Researcher: The target is an HPr family phosphocarrier protein from Bacillota: MVEEKVVLDNDIGLMGRPAANFIQTAKKFLADVYLERDHKVFNGKSIMSVLSMGAGKGAKFTLRTDGPDEKEALEALLTYLKHDITLY

The starting nanobody, numbered sequentially along its chain, is: QVQLQESGGGLVQAGGSLRLSCAASGGIDGIRVYAWFRQAPGKAREFAAGIDLETGRTDYEDSVKGRFTISRDNAKNTMYLQMNSLKPEDTAVYYCAAFDGDNDPGTSDLNIDFYWGKGTQVTVSS

Here is the predicted structure of the unmutated complex.
């Protein structure tokens, strides 16, 4: 299991198209993907769970991956959240 | 290509009720989630309610729990938001949204993953 803290910087956060793109990326990996915010845990491969987290601009949460490809999954999702989320 | 058309917005007094509708058409077979978002004047668009079409699970933003109910009529490809006990704070443009997460899981085509309606105005007067 690996984890990293994230701060969102895009205008709408992890909702709408940015959330859809996050899910699409997460589903490429075998590892489980979790988002933890305000002592609640959300399934990072479930669009419903991600939307219900309500993470807008400036939101802080922990990204956690657990599985055979957990390091690769974490790196890909961090790259998405820190760089690619603003391109789309 | 999915198209979403909202209706049912309008002016209502505080304490009143409205029912919003979202009619979906086009390539809707792969849609897994419908949701309502809202955007109050000068504020960011925020999640209000969602429904997972495979499991029937619903979820709500905390400020609307117990007052808003999302539902779906599969025969009409229409999603609803029943809004009760409305408050002036509920004044916003309400957007229907659809997520096509399972339609083409290997694709990198970003143009088809999440769809918005054009919005319907809800105004709650005190």
């Amino acid at each position: 299991m690996v984890e990293e803290k994230v701060v969102l910087d895009n205008d709408i956060g992890l909702m709408g198209r940015p959330a859809a793109n996050f899910i699409q990326t997460a589903k490429k990996f075998l590892a489980d993907v979790y988002l933890e915010r305000d002592h609640k845990v959300f399934n990072g491969k479930s669009i419903m769970s991600v939307l219900s987290m309500g993470a807008g601009k400036g939101a802080k949460f922990t990204l956690r991956t657990d599985g055979p490809d957990e390091k690769e999954a974490l790196e890909a999702l961090l790259t998405y959240l820190k760089h690619d989320i603003t391109l789309y | 290509q999915v198209q979403l058309q909202e209706s049912g917005g309008g002016l209502v007094q505080a304490g009143g009720s409205l029912r919003l509708s979202c009619a979906a058409s086009g390539g809707i077979d792969g849609i897994r989630v419908y949701a309502w978002f809202r955007q109050a004047p000068g504020k960011a668009r925020e999640f209000a309610a969602g429904i997972d079409l495979e499991t029937g699970r619903t979820d709500y933003e905390d400020s609307v729990k117990g007052r808003f109910t999302i539902s779906r009529d599969n025969a009409k490809n229409t999603m609803y938001l029943q809004m009760n006990s409305l408050k002036p704070e509920d004044t916003a443009v309400y957007y229907c949204a659809a997520f096509d997460g399972d339609n083409d899981p290997g694709t990198s085509d970003l143009n088809i993953d999440f769809y918005w309606g054009k919005g319907t105005q809800v105004t709650v007067s005190s």

Modeller: All structures and binding outcomes here are predictions from modelled interfaces, not measurements.

Researcher: Are tyrosine in place of the binder's Phe99 and serine in place of Asp113 a gain or a loss for binding?

Modeller: A predicted gain. In CDR3, Tyr99 keeps phenylalanine's contacts with target Ala20 and Ile47, reaches Leu51 and hydrogen-bonds to the Gly16 backbone, plausibly through its added hydroxyl. Ser113 grazes target Arg17, where aspartate had no lasting contact, and binder Asp102 gains a backbone hydrogen bond to target Lys27. Both substitutions enter the parent sequence, the best design so far.

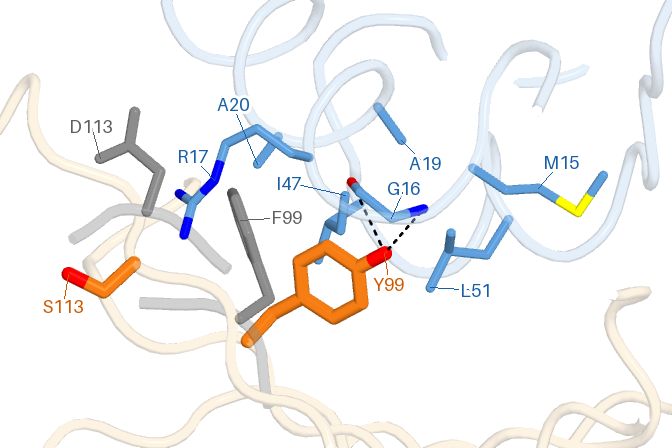
Tyrosine in place of Phe99 and serine in place of Asp113 near target Gly16, Arg17 and Ile47, with old side chains gray, new ones orange and target residues blue. These views use one predicted model apiece and draw its polar contacts as dashes; the text counts only contacts that most of the models share.

Researcher: What is expected from asparagine in place of Tyr99 and glutamine in place of Thr107?

Modeller: Greatly diminished predicted binding, with no reliable pose. Thr107 only brushes target Lys27, so losing the ring against target Ala20, Ile47 and Leu51 is the likelier cause.

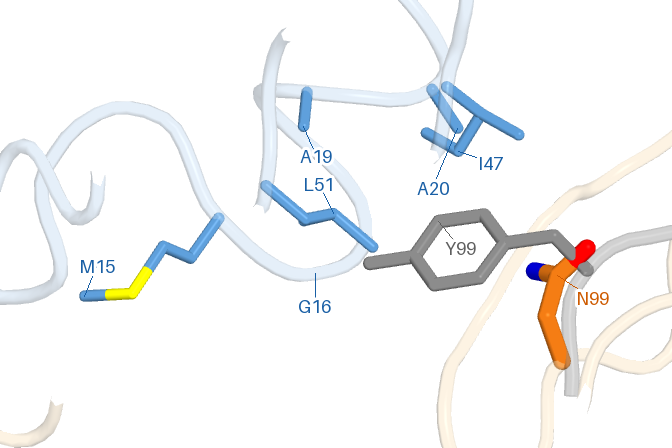
Asparagine in place of Tyr99, near target Ala20, Ile47 and Leu51.

Researcher: What happens with glutamate in place of Asp102 and glutamine in place of Phe114?

Modeller: Modelled binding deteriorates sharply, and the binder's placement becomes uncertain. Phe114 lies against target Gly16 and Arg17, and flexible glutamine may replace its flat ring poorly. Asp102's backbone bond to target Lys27 could also be disturbed.

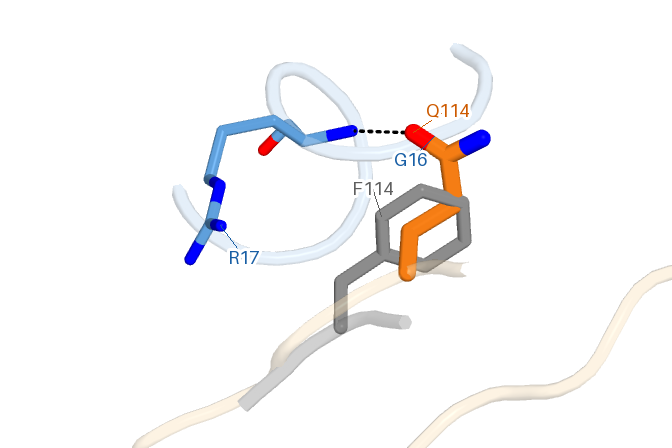
Glutamine in place of Phe114, near target Gly16 and Arg17.

Researcher: Does the binder gain or lose affinity with phenylalanine in place of Tyr99 and threonine in place of Ser113?

Modeller: It loses predicted affinity. No dependable pose emerges, but phenylalanine lacks the hydroxyl that presumably bonds to target Gly16. Threonine's extra methyl near target Arg17 may also contribute.

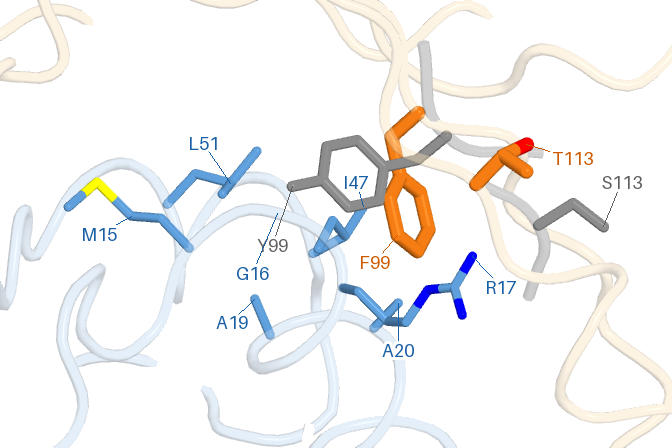
Phenylalanine in place of Tyr99 and threonine in place of Ser113, near target Gly16 and Arg17.

Researcher: Are phenylalanine in place of Val33, valine in place of Tyr99 and glutamate in place of Ser113 favourable or unfavourable?

Modeller: Unfavourable in the prediction, with no settled pose. Val33 in CDR1 rests on target Ile47 and Met48, where a ring may crowd, while valine at 99 lacks tyrosine's reach. Glutamate's effect near target Arg17 cannot be separated out.

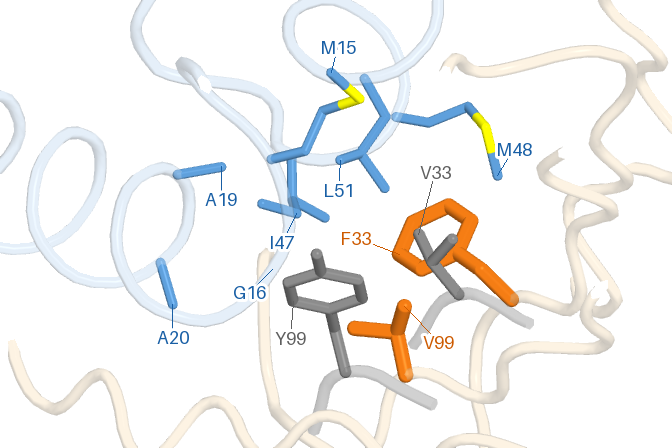
Valine in place of Tyr99 and phenylalanine in place of Val33, near target Ile47, Met48 and Leu51.

Researcher: Would you call glutamate in place of Asp52 and lysine in place of Asn111 a gain or a loss?

Modeller: A computed gain, and both join the parent sequence. Residue 52 still touches target Met48, while 111 loses a faint contact with target Gln24. The binder shifts, bringing its Asp59, Ile112 and Phe114 against target Met48, Arg17 and Leu51 respectively. Tyr99 loses its bond to target Gly16 and contact with Leu51, and Val33 leaves target Met48. This trade does not clearly explain the gain.

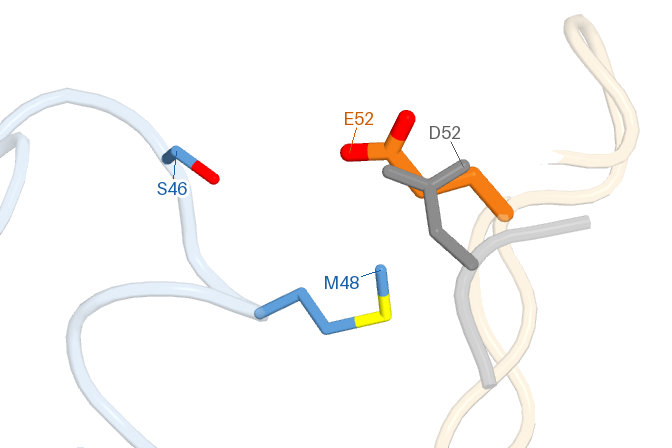
Glutamate in place of Asp52, near target Ser46 and Met48.

Researcher: What is the expected outcome of arginine in place of Tyr99 and tyrosine in place of Phe114?

Modeller: Much weaker predicted binding, without a trustworthy pose. Arginine's charge probably suits nonpolar target Ala20 and Ile47 poorly, and a hydroxyl at 114 may not fit beside target Gly16, Arg17 and Leu51.

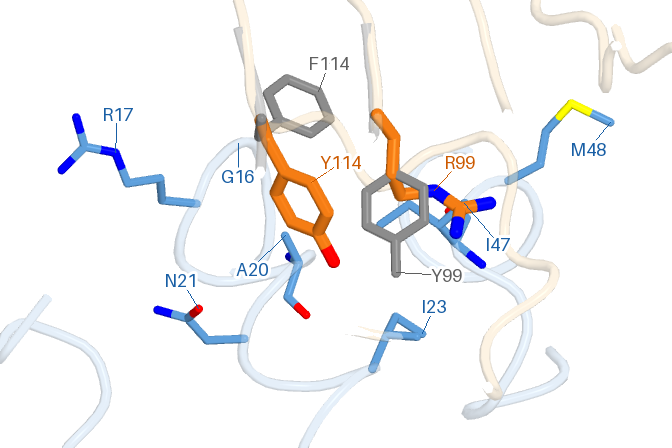
Tyrosine in place of Phe114 and arginine in place of Tyr99, overlaid on the parent's pose near target Arg17, Ala20 and Ile47.

Researcher: What happens with isoleucine in place of Val33, aspartate in place of Thr58 and proline in place of Tyr99?

Modeller: Computed binding falls steeply, leaving no clear pose. Proline removes the ring from target Ala20 and Ile47 and may distort CDR3. Extra bulk at 33 beside target Ile47, or charge at 58 near Met48, could also hurt.

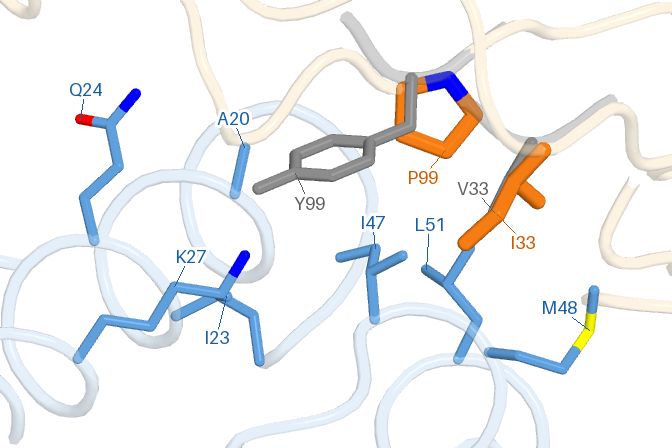
Proline in place of Tyr99 and isoleucine in place of Val33, near target Ala20, Ile47 and Met48.

Researcher: Does aspartate in place of Phe114 gain or lose affinity?

Modeller: It loses a great deal of predicted affinity, and the pose is unresolved. In this parent sequence the ring covers target Gly16, Arg17 and Leu51, packing that a small charged group apparently cannot replace alone.

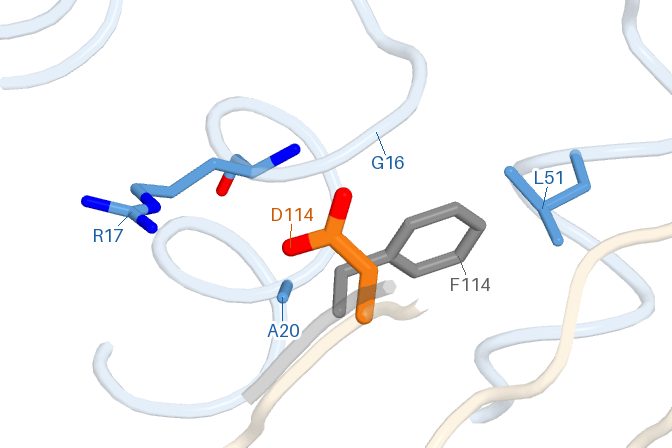
Aspartate in place of Phe114, near target Gly16, Arg17 and Leu51.

Researcher: Are methionine in place of Gly50 and serine in place of Phe114 favourable or unfavourable?

Modeller: Strongly unfavourable as modelled, with no reliable placement. Serine gives up the same ring packing, and methionine may crowd target Met48, which Gly50 just skims.

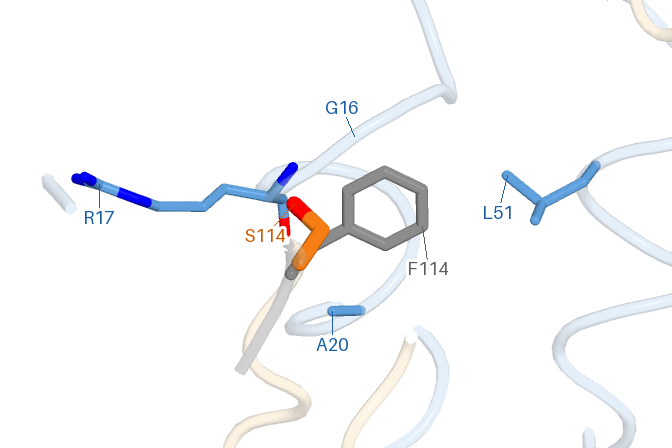
Serine in place of Phe114, overlaid on the parent's pose near target Gly16, Arg17 and Leu51.

Researcher: Is tryptophan in place of Tyr99 a gain or a loss?

Modeller: A large predicted loss. Tryptophan still meets target Ala20 and Ile47, but the binder shifts, perhaps to accommodate the bigger ring. Its Phe37 leaves target Leu51, Glu52 leaves target Met48, and Ile112 moves from target Arg17 to Ala20.

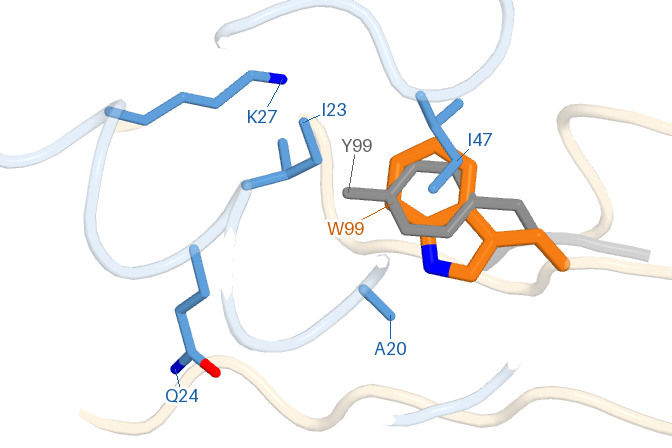
Tryptophan in place of Tyr99, near target Ala20 and Ile47.

Researcher: What do you expect from tyrosine in place of Asp59?

Modeller: Greatly diminished computed binding. Either residue touches target Met48, but binder Val33 slips from target Ile47 to Met48, Ile112 loses target Arg17, and Trp116 loses target Gly16. Bulk here seems to disturb packing elsewhere.

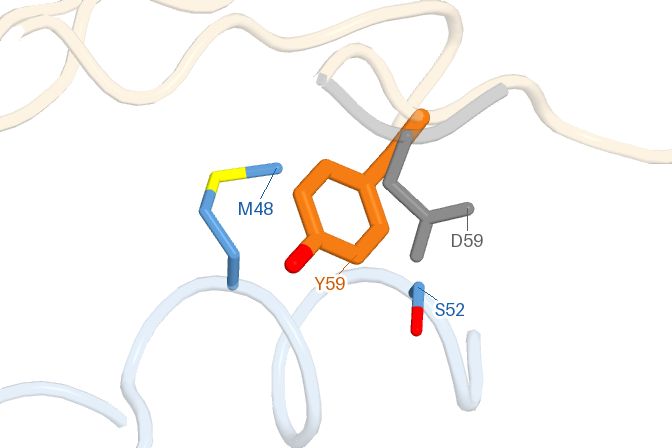
Tyrosine in place of Asp59, near target Met48 and Ser52.

Researcher: What happens when the binder carries glutamate in place of Arg32?

Modeller: Predicted binding improves, and the substitution is kept. Neither residue holds a steady contact with the target, so contacts do not explain why this charge reversal helps.

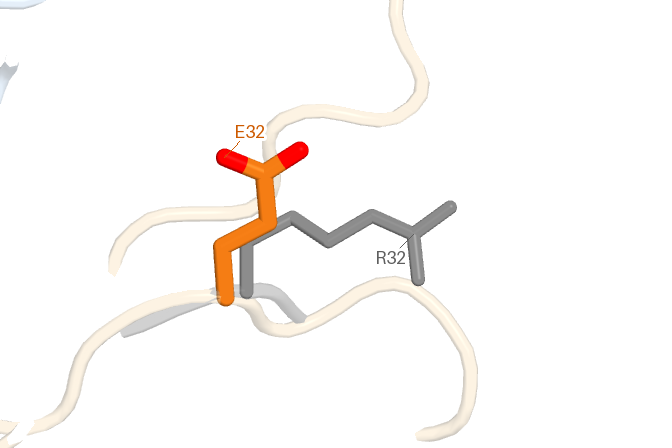
Glutamate in place of Arg32, with no target residue close enough to draw.

Researcher: Is affinity gained or lost with alanine in place of Gly101, valine in place of Leu110 and aspartate in place of Phe114?

Modeller: Predicted affinity is gained, and all three enter the parent sequence. Asp114 gives up target Leu51 but stays against Gly16 and Arg17, forming a salt bridge with that arginine and a hydrogen bond to its backbone. Val110 newly meets target Lys27, while 101 still has no steady contact. The pose shifts: binder Glu32, Arg45 and Asp59 reach target Ile47, Met15 and Ser52 respectively, and Tyr99 leaves target Ala20.

Aspartate alone scores far worse in an earlier round, so its value seems to depend on context. Glu32, Ala101 or Val110 may permit a pose where the charges pair.

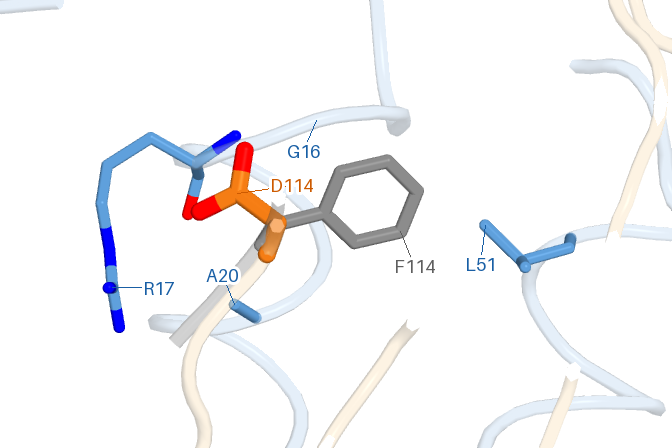
Aspartate in place of Phe114, near target Gly16, Arg17 and Leu51.

Researcher: Are lysine in place of Arg57 and leucine in place of Tyr99 a gain or a loss?

Modeller: A large modelled loss, with no convincing pose. Arg57 only grazes target Met48, whereas Tyr99 now bonds to the target's Gly16 backbone again and lies against Ile47 and Leu51. Leucine, lacking ring and hydroxyl, is the likelier cause.

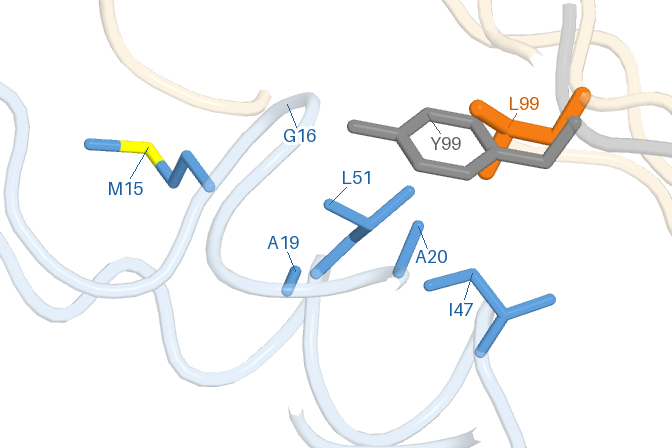
Leucine in place of Tyr99, near target Gly16, Ile47 and Leu51.

Researcher: What is expected of serine in place of Thr55 and glycine in place of Arg57?

Modeller: Essentially unchanged predicted binding, so the parent sequence stays. Before and after, 55 has no lasting contact and 57 merely brushes target Met48, suggesting that these CDR2 side chains contribute little.

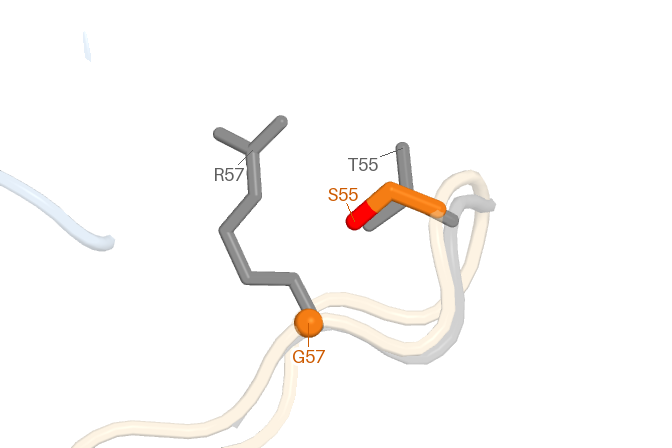
Glycine in place of Arg57 and serine in place of Thr55, with no target residue close enough to draw.

Researcher: What happens with alanine in place of Gly50 and threonine in place of Ile112?

Modeller: Computed binding deteriorates badly, and the pose is uncertain. Ile112 now nestles among target Ala20, Ile23, Gln24, Lys27 and Ile47, with backbone hydrogen bonds to Arg17 and Gln24. Smaller, polar threonine probably fills that site poorly, though alanine might also crowd target Met48.

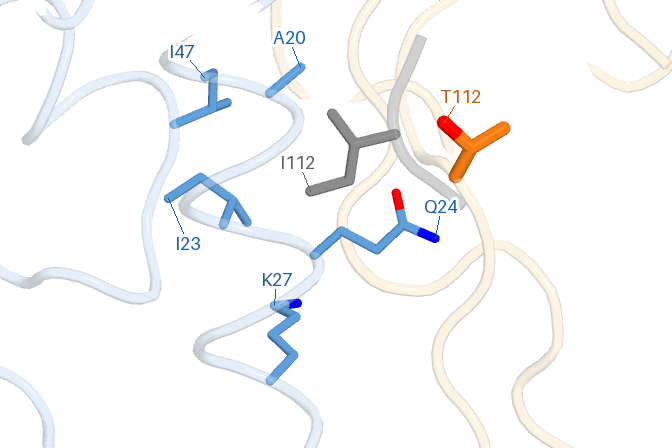
Threonine in place of Ile112, near target Ala20, Ile23, Gln24, Lys27 and Ile47.

Researcher: Do aspartate in place of Glu52, threonine in place of Asp102 and asparagine in place of Asp104 gain or lose affinity?

Modeller: Neither; predicted affinity is about the same, and they are not kept. Asp52 rests on target Met48, where glutamate skims Ser46 and Met48. Positions 102 and 104 make no steady contact either way.

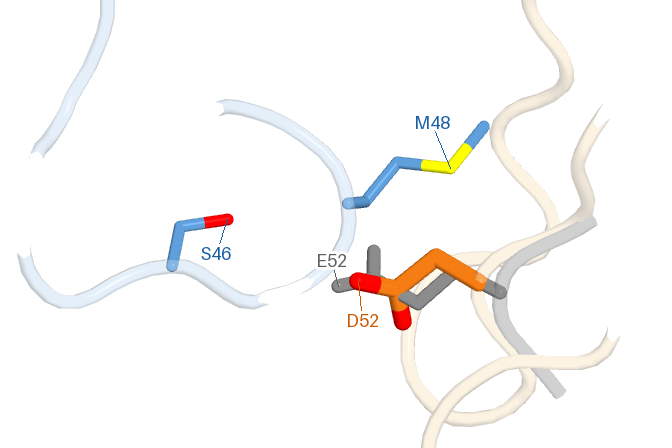
Aspartate in place of Glu52, near target Ser46 and Met48.

Researcher: Which design is best overall?

Modeller: The one carrying Glu32, Glu52, Tyr99, Ala101, Val110, Lys111, Ser113 and Asp114. Its interface is confidently modelled, and its predicted binding is far better than at the start: QVQLQESGGGLVQAGGSLRLSCAASGGIDGIEVYAWFRQAPGKAREFAAGIELETGRTDYEDSVKGRFTISRDNAKNTMYLQMNSLKPEDTAVYYCAAYDADNDPGTSDVKISDYWGKGTQVTVSS

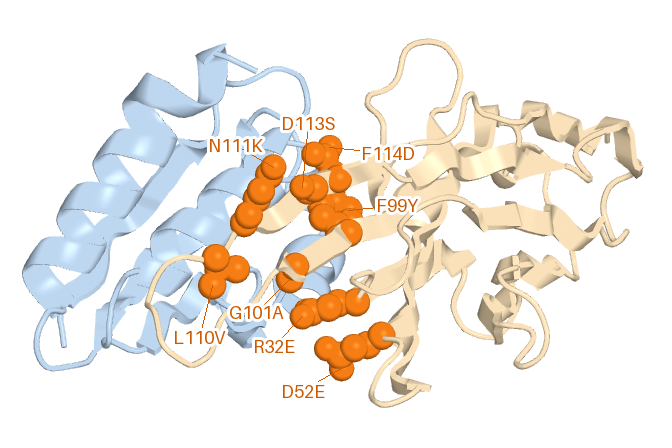
The final complex, with target pale blue, binder pale orange and side chains differing from the start as orange spheres.

Researcher: What does this target want from a binder?

Modeller: The predictions favour nonpolar cover for target Met15, Ile47, Met48 and Leu51, supplied by binder Val33, Phe37 and Phe47. In CDR3 they favour tyrosine at 99, combining packing with a bond to the target's Gly16 backbone, and hydrophobic isoleucine at 112 against the helix bearing target Ala20 and Ile23. Position 114 suits phenylalanine for packing or, with the accompanying substitutions, aspartate to pair with target Arg17. Small, polar Asp59 hydrogen-bonds to target Ser52.

They disfavour tryptophan at 99, tyrosine at 59 and aspartate at 114 without its supporting changes. Other replacements of Tyr99, and larger residues at Gly50, also fare poorly, though only seen alongside other substitutions.